User: The target is a DUF541 domain-containing protein from Streptomycetaceae.

Target sequence: MTTYVITVPGTFTGGIEADTRARLGRALRPADPHETDLGSAEDLDTVNVNEDGTFTLHLTVEADNNKHAEQEARRLADEALRTVGLDENTAPLGPAVITGIDSQVH

Starting minibinder sequence: SRERIEADARAFAESVLEKFDKMTPAHLKGVLEEFRKKEKKYYSPPYLKLFSPETKELLEKLRDKMEKEREKLDQ

The predicted pose of the binder on its target:
């Protein structure tokens, strides 16, 4: 079992209000930030939005392989977007990209 | 550790290169931000010198693609 850091790019087609962005970040945040052990500023920044409406979501998932990690990250992203009232028309997502792995020696 | 950093670099490069043709310029803008954050780690003399030839080749391919996209975005 491996901890993956996944970046999911997307675009807010109509922009995003600050309250909705904050709710999205909370919906995506790991329950314990100390479990995110990559030691980078990315661990503190779950939703990153540019002025043109493009964004990235930064997720941490546990999975047995790369494909499962990507699938789980996509599922979590879709769920979080729905929770804050967004969908495929208002926040279309691009392909998930692995941006880190944190394999602990067992 | 060196093995952990190399595994991280390979996972990133392979994932981005695999998905590159499926991403729009907007998607790549976000990926470029991630690349900039990692660039200091992967291309620094201590780690770069220690990476396998296969990993160096992947990182060179990745850097070439990301620099071309950065030039487009800087316009």

Reply: All structures and binding effects here are computed estimates that only experiments could confirm.

User: What does Asp8Arg/Lys38Phe do to the binder?

Reply: The predicted effect is neutral, so the starting design remains the parent. In the binder's first helix, Arg8 keeps the aspartate's hydrogen bond to the backbone of target Ile101, adds packing there and forms a salt bridge with target Asp102. In the second helix, Phe38 gives up the lysine's packing and backbone hydrogen bond at target Thr99. Gain and loss may cancel.

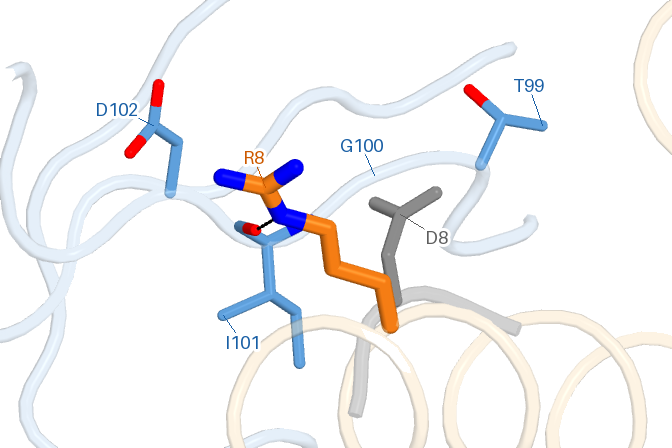
Binder Asp8Arg is shown near target Ile101 and Asp102, with the old side chain gray, the new one orange and target residues blue. Here and below, any dashes link polar atoms that lie close in one sampled model; some don't hold up in repeat predictions, and the text doesn't count them.

User: What about Ala11Asp/Glu34Arg?

Reply: This candidate is predicted to bind worse and is dropped. On the second helix, Arg34 turns a like-charge encounter with target Glu42 into a salt bridge and adds contacts with target Leu44 and Thr99, but leaves His58. On the first, Asp11 lies against target Ile101, as alanine did. Placing a charge beside that hydrophobic residue may be costly, though neither mutation is tested alone.

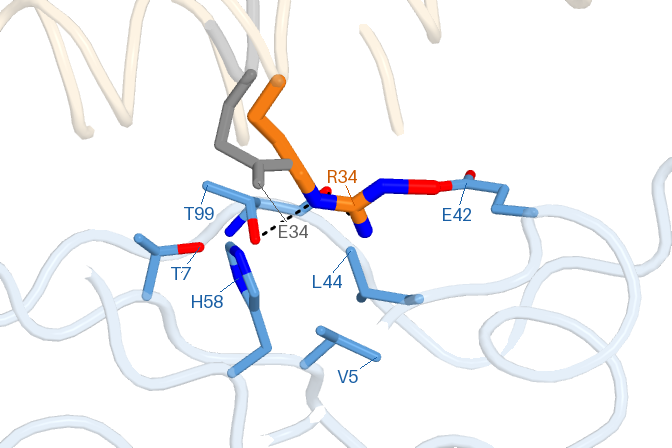
Binder Glu34Arg is shown with target Glu42, Leu44, His58 and Thr99.

User: How does Gly30Leu/Lys41Arg fare?

Reply: It is expected to be a stronger binder and becomes the parent. Gly30 only grazed target Thr56, whereas leucine reaches from the second helix to target Pro9, Thr54 and Thr56. Binder Glu18 also gains a salt bridge with target Lys67, and binder His27 a hydrogen bond to target Thr11. Position 41 has no lasting contact either way, so leucine is the likelier, though unproven, cause.

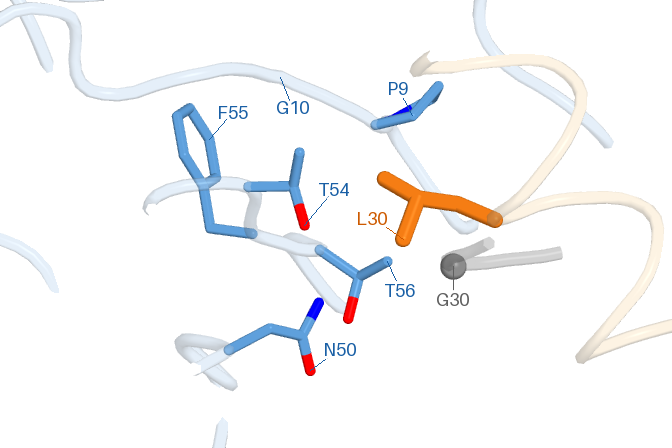
Binder Gly30Leu is shown with target Pro9, Thr54 and Thr56.

User: And Arg4Asn/Ser15Ile?

Reply: The predicted effect is strongly negative, and the parent stays. No reliable bound arrangement emerges, so only the old contacts offer clues. In the first helix, Arg4 hardly reaches the target, while Ser15 hydrogen-bonds to target Glu70 and the Ile98 backbone. Isoleucine removes that hydroxyl and adds bulk, which could disrupt a close polar fit.

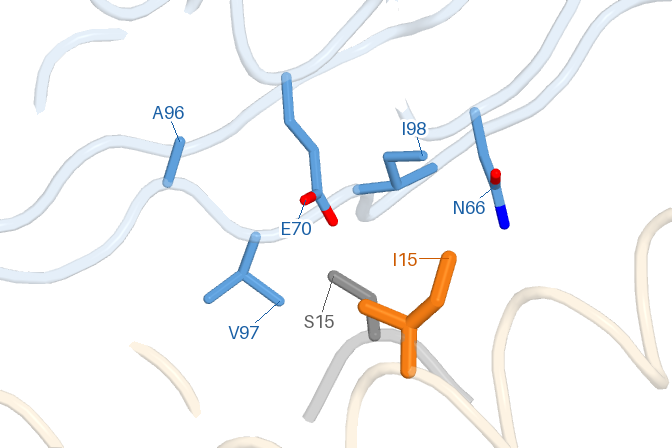
Binder Ser15Ile is shown with target Glu70, Val97 and Ile98.

User: What happens with Met23Ile/His27Ser?

Reply: The candidate is predicted to bind about as well as the parent and is not kept. Ile23, in the binder's loop, loses methionine's contact with target Pro95. Ser27, on the second helix, gives up histidine's hold on target Pro9, Gly10 and Thr11. The binder shifts, however, bringing its Thr24 onto target Pro9 and its Leu30 onto target His58, which may compensate.

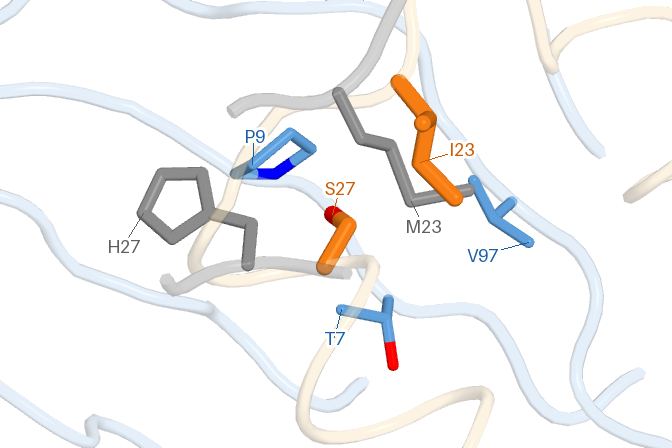
Binder Met23Ile/His27Ser is shown near target Thr7, Pro9 and Val97, with the old binder overlaid on the new pose.

User: What does Ser15Trp do?

Reply: It is expected to give a much weaker binder and is discarded. The complex can no longer be modelled with confidence. This single mutation shows that binder position 15 is sensitive in itself. Tryptophan probably cannot fit against target Ile98 or reproduce serine's hydrogen bonds.

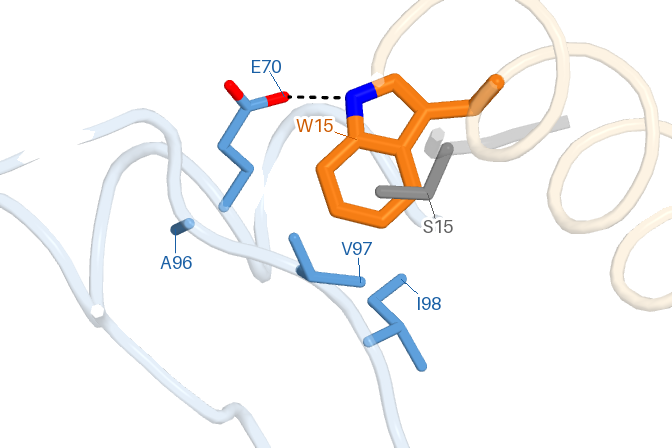
Binder Ser15Trp is shown with target Glu70, Ala96, Val97 and Ile98.

User: How about His27Asp?

Reply: Predicted binding is essentially unchanged, so histidine stays. Asp27 still touches target Pro9 but loses Gly10 and the hydrogen bond to Thr11. Elsewhere, binder Arg4 pairs with target Asp102 and binder Val16 meets target Val97, perhaps making up the difference.

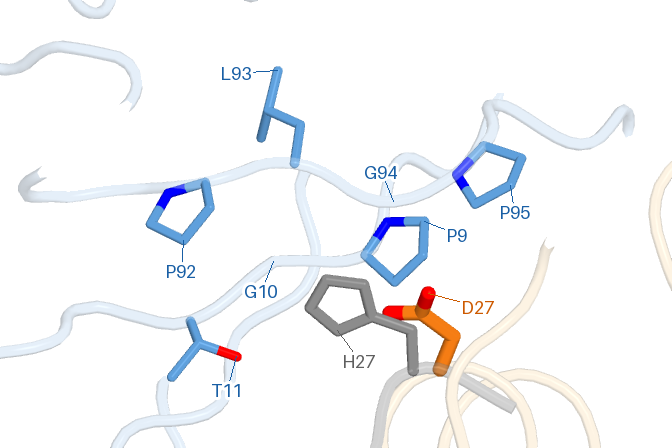
Binder His27Asp is shown with target Pro9, Gly10 and Thr11.

User: And Asp8Glu?

Reply: The predicted effect is positive, and Glu8 is carried forward. It retains the hydrogen bond to the backbone of target Ile101 and now also rests against Gly100 and Ile101. The extra methylene seems to supply packing without sacrificing the polar tip. Binder Ala11 also gains contact with target Ile98, and binder Glu34 a hydrogen bond to target His58.

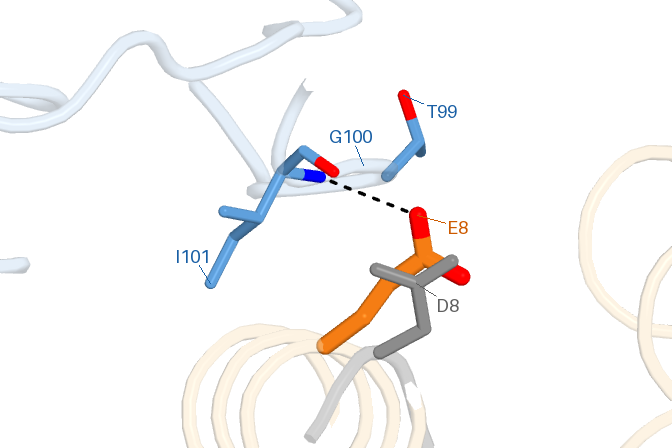
Binder Asp8Glu is shown with target Gly100 and Ile101.

User: What comes of Glu8Phe/Glu34Asp?

Reply: This candidate is predicted to bind far worse, so both glutamates remain. Phe8 contacts target Thr2 and Ile101, but its ring cannot replace the hydrogen bond to the backbone. The shorter Asp34 hydrogen-bonds to target Thr7 and His58 while losing glutamate's packing against Thr7 and Thr99. Either mutation could contribute.

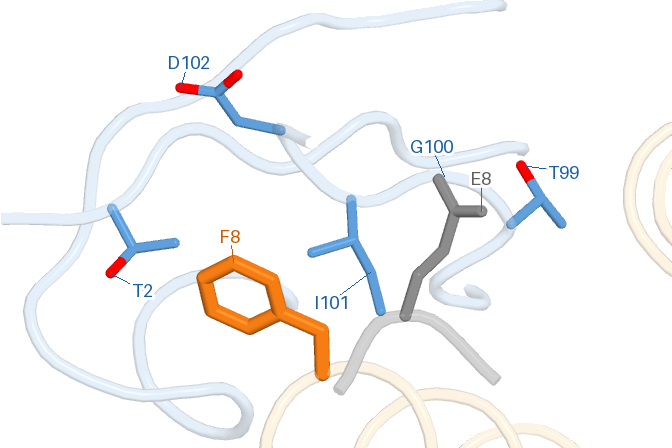
Binder Glu8Phe is shown with target Thr2, Gly100 and Ile101.

User: What about Ala26Gly/Tyr42Leu?

Reply: The predicted effect is neutral, leaving the parent in place. Both sit on the second helix, where position 26 only brushes target Thr54 before and after. Leu42 finds target Leu38, whereas tyrosine had no stable partner. Binder Glu8 loses its hydrogen bond to target Ile101, so that bond is apparently dispensable here or offset by new contacts.

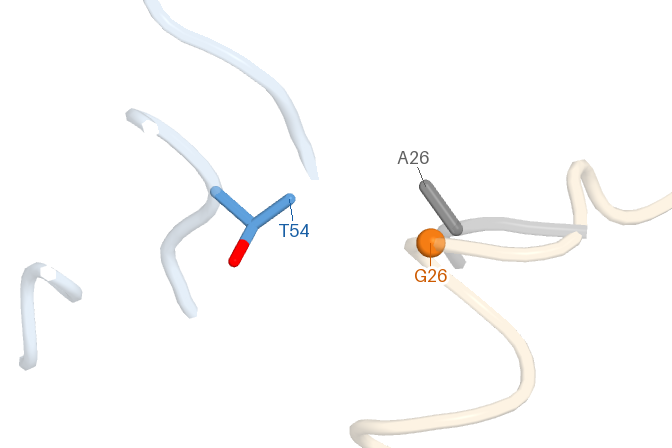
Binder Ala26Gly is shown with target Thr54.

User: How does Glu14His/Ser15Ala/Leu30Phe do?

Reply: It is expected to be a far weaker binder, with no dependable placement on the target, and is set aside. Binder Glu14 only skims target Asn66, but Ala15 removes serine's hydrogen-bonding hydroxyl, and Phe30 puts a larger ring where leucine meets target Pro9, Thr54 and Thr56. Small size alone may be insufficient at position 15, although these effects cannot be separated.

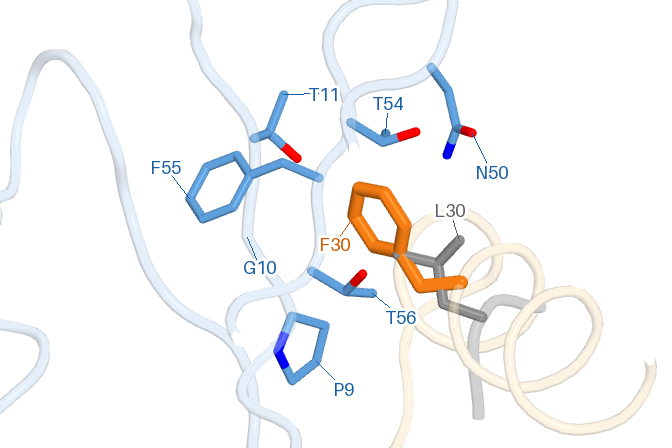
Binder Leu30Phe is shown with target Pro9, Thr54 and Thr56.

User: And Ala11Gln/Ser15Tyr?

Reply: The predicted effect is strongly negative, and neither is kept. The new contacts are unknown because no trustworthy complex emerges. In the parent, Ala11 and Ser15 both nestle against target Ile98, so larger side chains plausibly push the first helix off that strand.

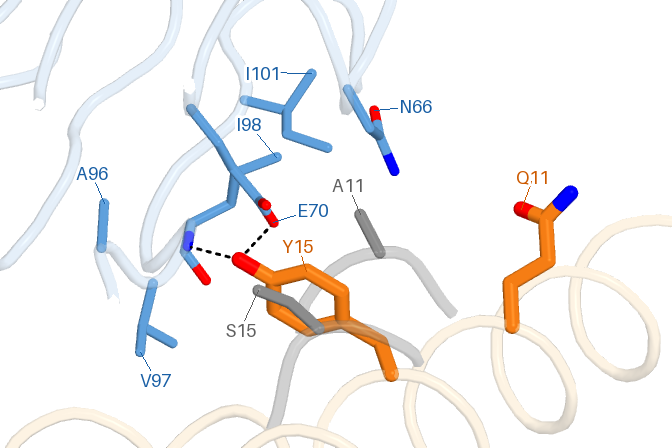
Binder Ala11Gln/Ser15Tyr is shown with target Glu70, Ile98 and Ile101.

User: What does Glu8Phe/Lys19Arg do?

Reply: It is predicted to bind much worse, and the parent stands. On the first helix, Arg19 preserves lysine's salt bridge to target Glu70, hydrogen bond to the Ala96 backbone and packing against Pro95 and Val97. Phe8 again loses target Gly100 and the hydrogen bond to Ile101. That makes phenylalanine the main suspect, though it is not tested alone.

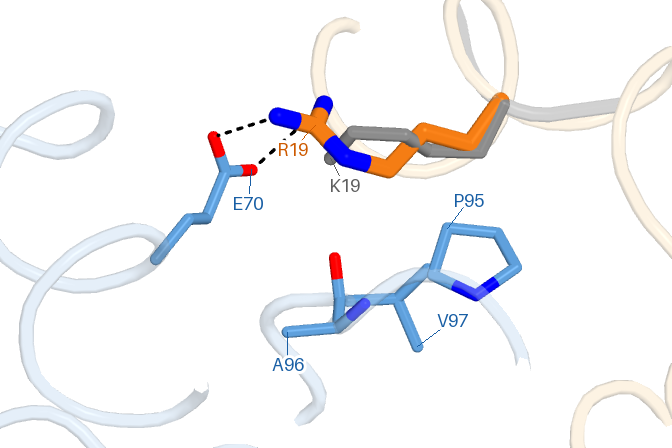
Binder Lys19Arg is shown with target Glu70, Pro95, Ala96 and Val97.

User: How about Glu8Leu?

Reply: This is expected to be a weaker binder, so Glu8 stays. Leucine still touches target Ile101 but loses the hydrogen bond there and the contact with Gly100. Binder Lys38 also lets go of target Thr99. The result suggests that hydrophobic packing alone serves this stretch of target backbone less well than a side chain with a polar end.

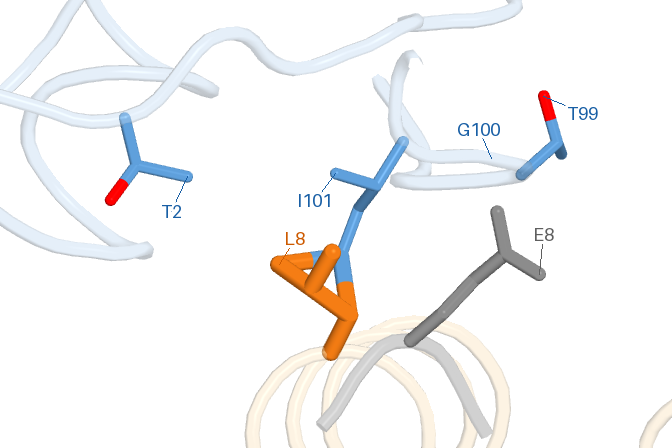
Binder Glu8Leu is shown with target Thr99, Gly100 and Ile101.

User: What happens with His27Trp/Phe35Tyr?

Reply: The candidate is predicted to bind better and becomes the parent. Trp27 keeps histidine's contacts with target Pro9, Gly10 and Thr11, extends to loop residues Leu93 and Gly94, and hydrogen-bonds to the Gly10 backbone. Binder Leu30 loses target Pro9 and Thr54. Since position 35 engages the target with neither side chain, the broad indole ring probably explains the gain.

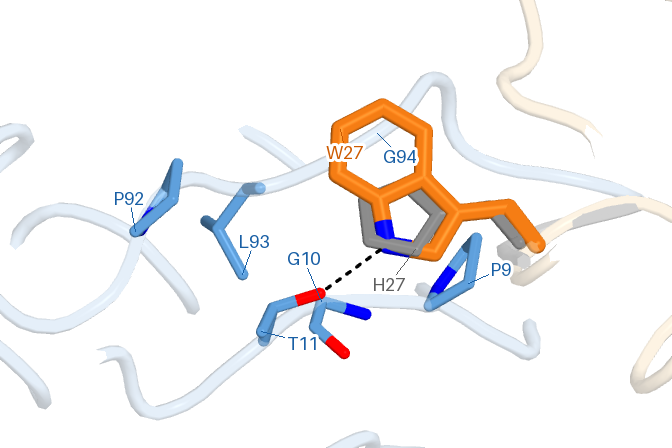
Binder His27Trp is shown with target Pro9, Gly10, Thr11, Leu93 and Gly94.

User: And Trp27Gln/Leu30Gly?

Reply: The predicted effect is about neutral, and the parent is retained. Gln27 holds only target Pro9 and Gly94, without tryptophan's hydrogen bonds, and Gly30 scarcely reaches target Thr56. The binder's first helix gains packing against target Ala96, Val97 and Ile101, but the contacts do not fully explain why losing so much costs so little.

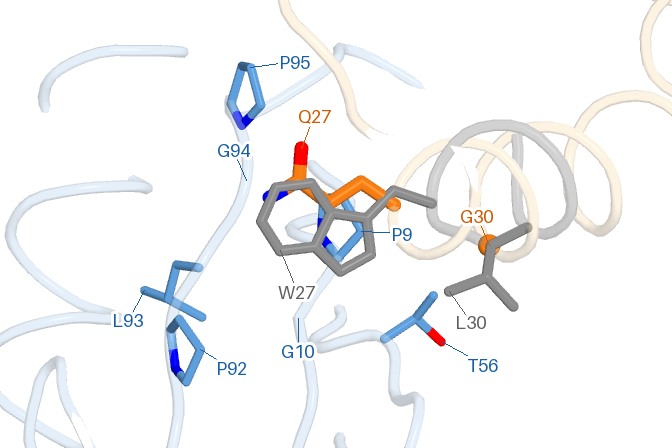
Binder Trp27Gln/Leu30Gly is shown with target Pro9, Thr56 and Gly94.

User: What does Lys19Asn do?

Reply: It is predicted to bind about equally well and is not adopted. Asn19 stays against target Pro95 but loses the Glu70 salt bridge and the hydrogen bond to the Ala96 backbone. Binder Glu14 now hydrogen-bonds to target Asn66 and binder Lys22 touches target Pro95, possibly balancing those losses.

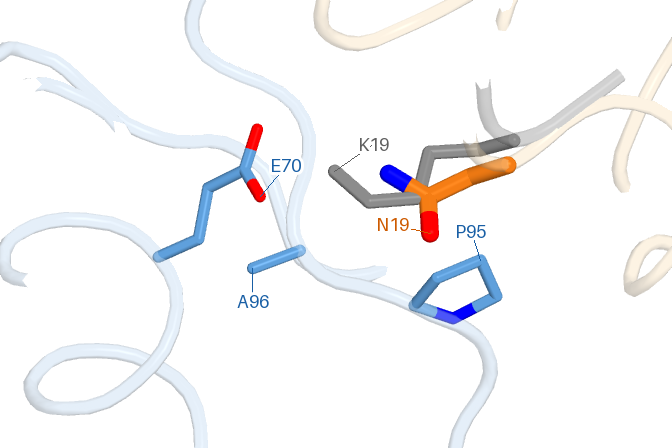
Binder Lys19Asn is shown with target Glu70, Pro95 and Ala96.

User: How does Phe12Ile/Lys19Asn/Val31Ile fare?

Reply: The predicted effect is positive, and all three are kept. On the first helix, Ile12 lies along target Ile98, Thr99 and Gly100, where phenylalanine met Val97 and Thr99. On the second, Ile31 reaches target Thr7, Pro9 and Val97, where the shorter valine had no regular contact. Asn19 touches target Pro95 and Val97 without lysine's polar bonds. Because Lys19Asn alone is neutral, one or both isoleucines probably supply the gain through a closer fit to the strands.

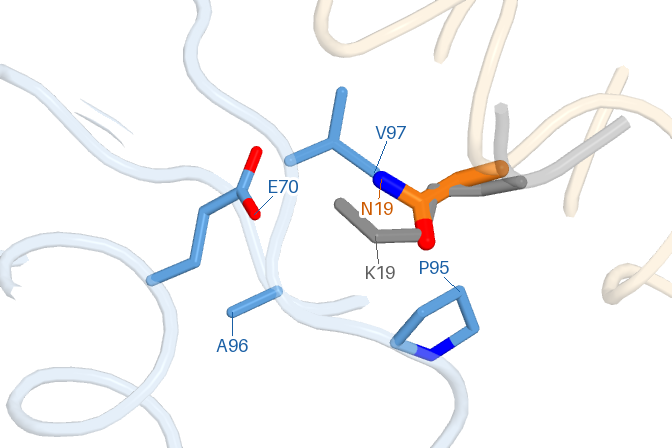
Binder Lys19Asn is shown with target Glu70, Pro95, Ala96 and Val97.

User: Which design is best overall, and what does this target want?

Reply: That last candidate is best and is predicted to bind far better than the start, with a confidently modelled interface. It carries Asp8Glu/Phe12Ile/Lys19Asn/His27Trp/Gly30Leu/Val31Ile/Phe35Tyr/Lys41Arg.

Final sequence: SRERIEAEARAIAESVLENFDKMTPAWLKLILEEYRKKEKRYYSPPYLKLFSPETKELLEKLRDKMEKEREKLDQ

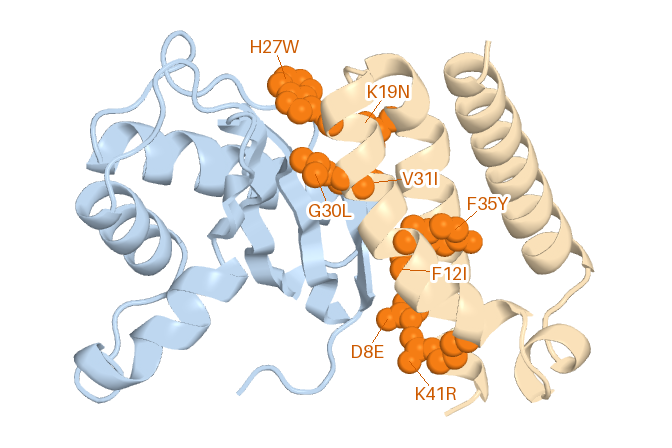
The whole final complex is shown with the target pale blue, the binder pale orange and side chains that differ from the start as orange spheres.

The predictions favor two helices that cover the target's strands with close packing and hydrogen bonds. On the binder's first helix, they favor a small hydroxyl-bearing serine at 15, facing target Glu70 and Ile98, and a long, polar glutamate at 8, facing target Gly100 and Ile101. Aliphatic side chains at binder positions 12 and 31 appear to suit the surface around target Pro9 and Val97 to Gly100.

On the second helix, the favored design has Trp27 spanning target Pro9 and the Pro92 to Gly94 loop, and Leu30 against target Thr56, although both positions tolerate smaller residues. Binder Glu34 hydrogen-bonds to target Thr7 and His58, while binder position 19 needs no positive charge.

The predictions argue against replacing binder Ser15, especially with something bulky, and against hydrophobic residues at 8. Less certainly, since these mutations only come in combinations, they disfavor enlarging binder Ala11 or replacing Glu34.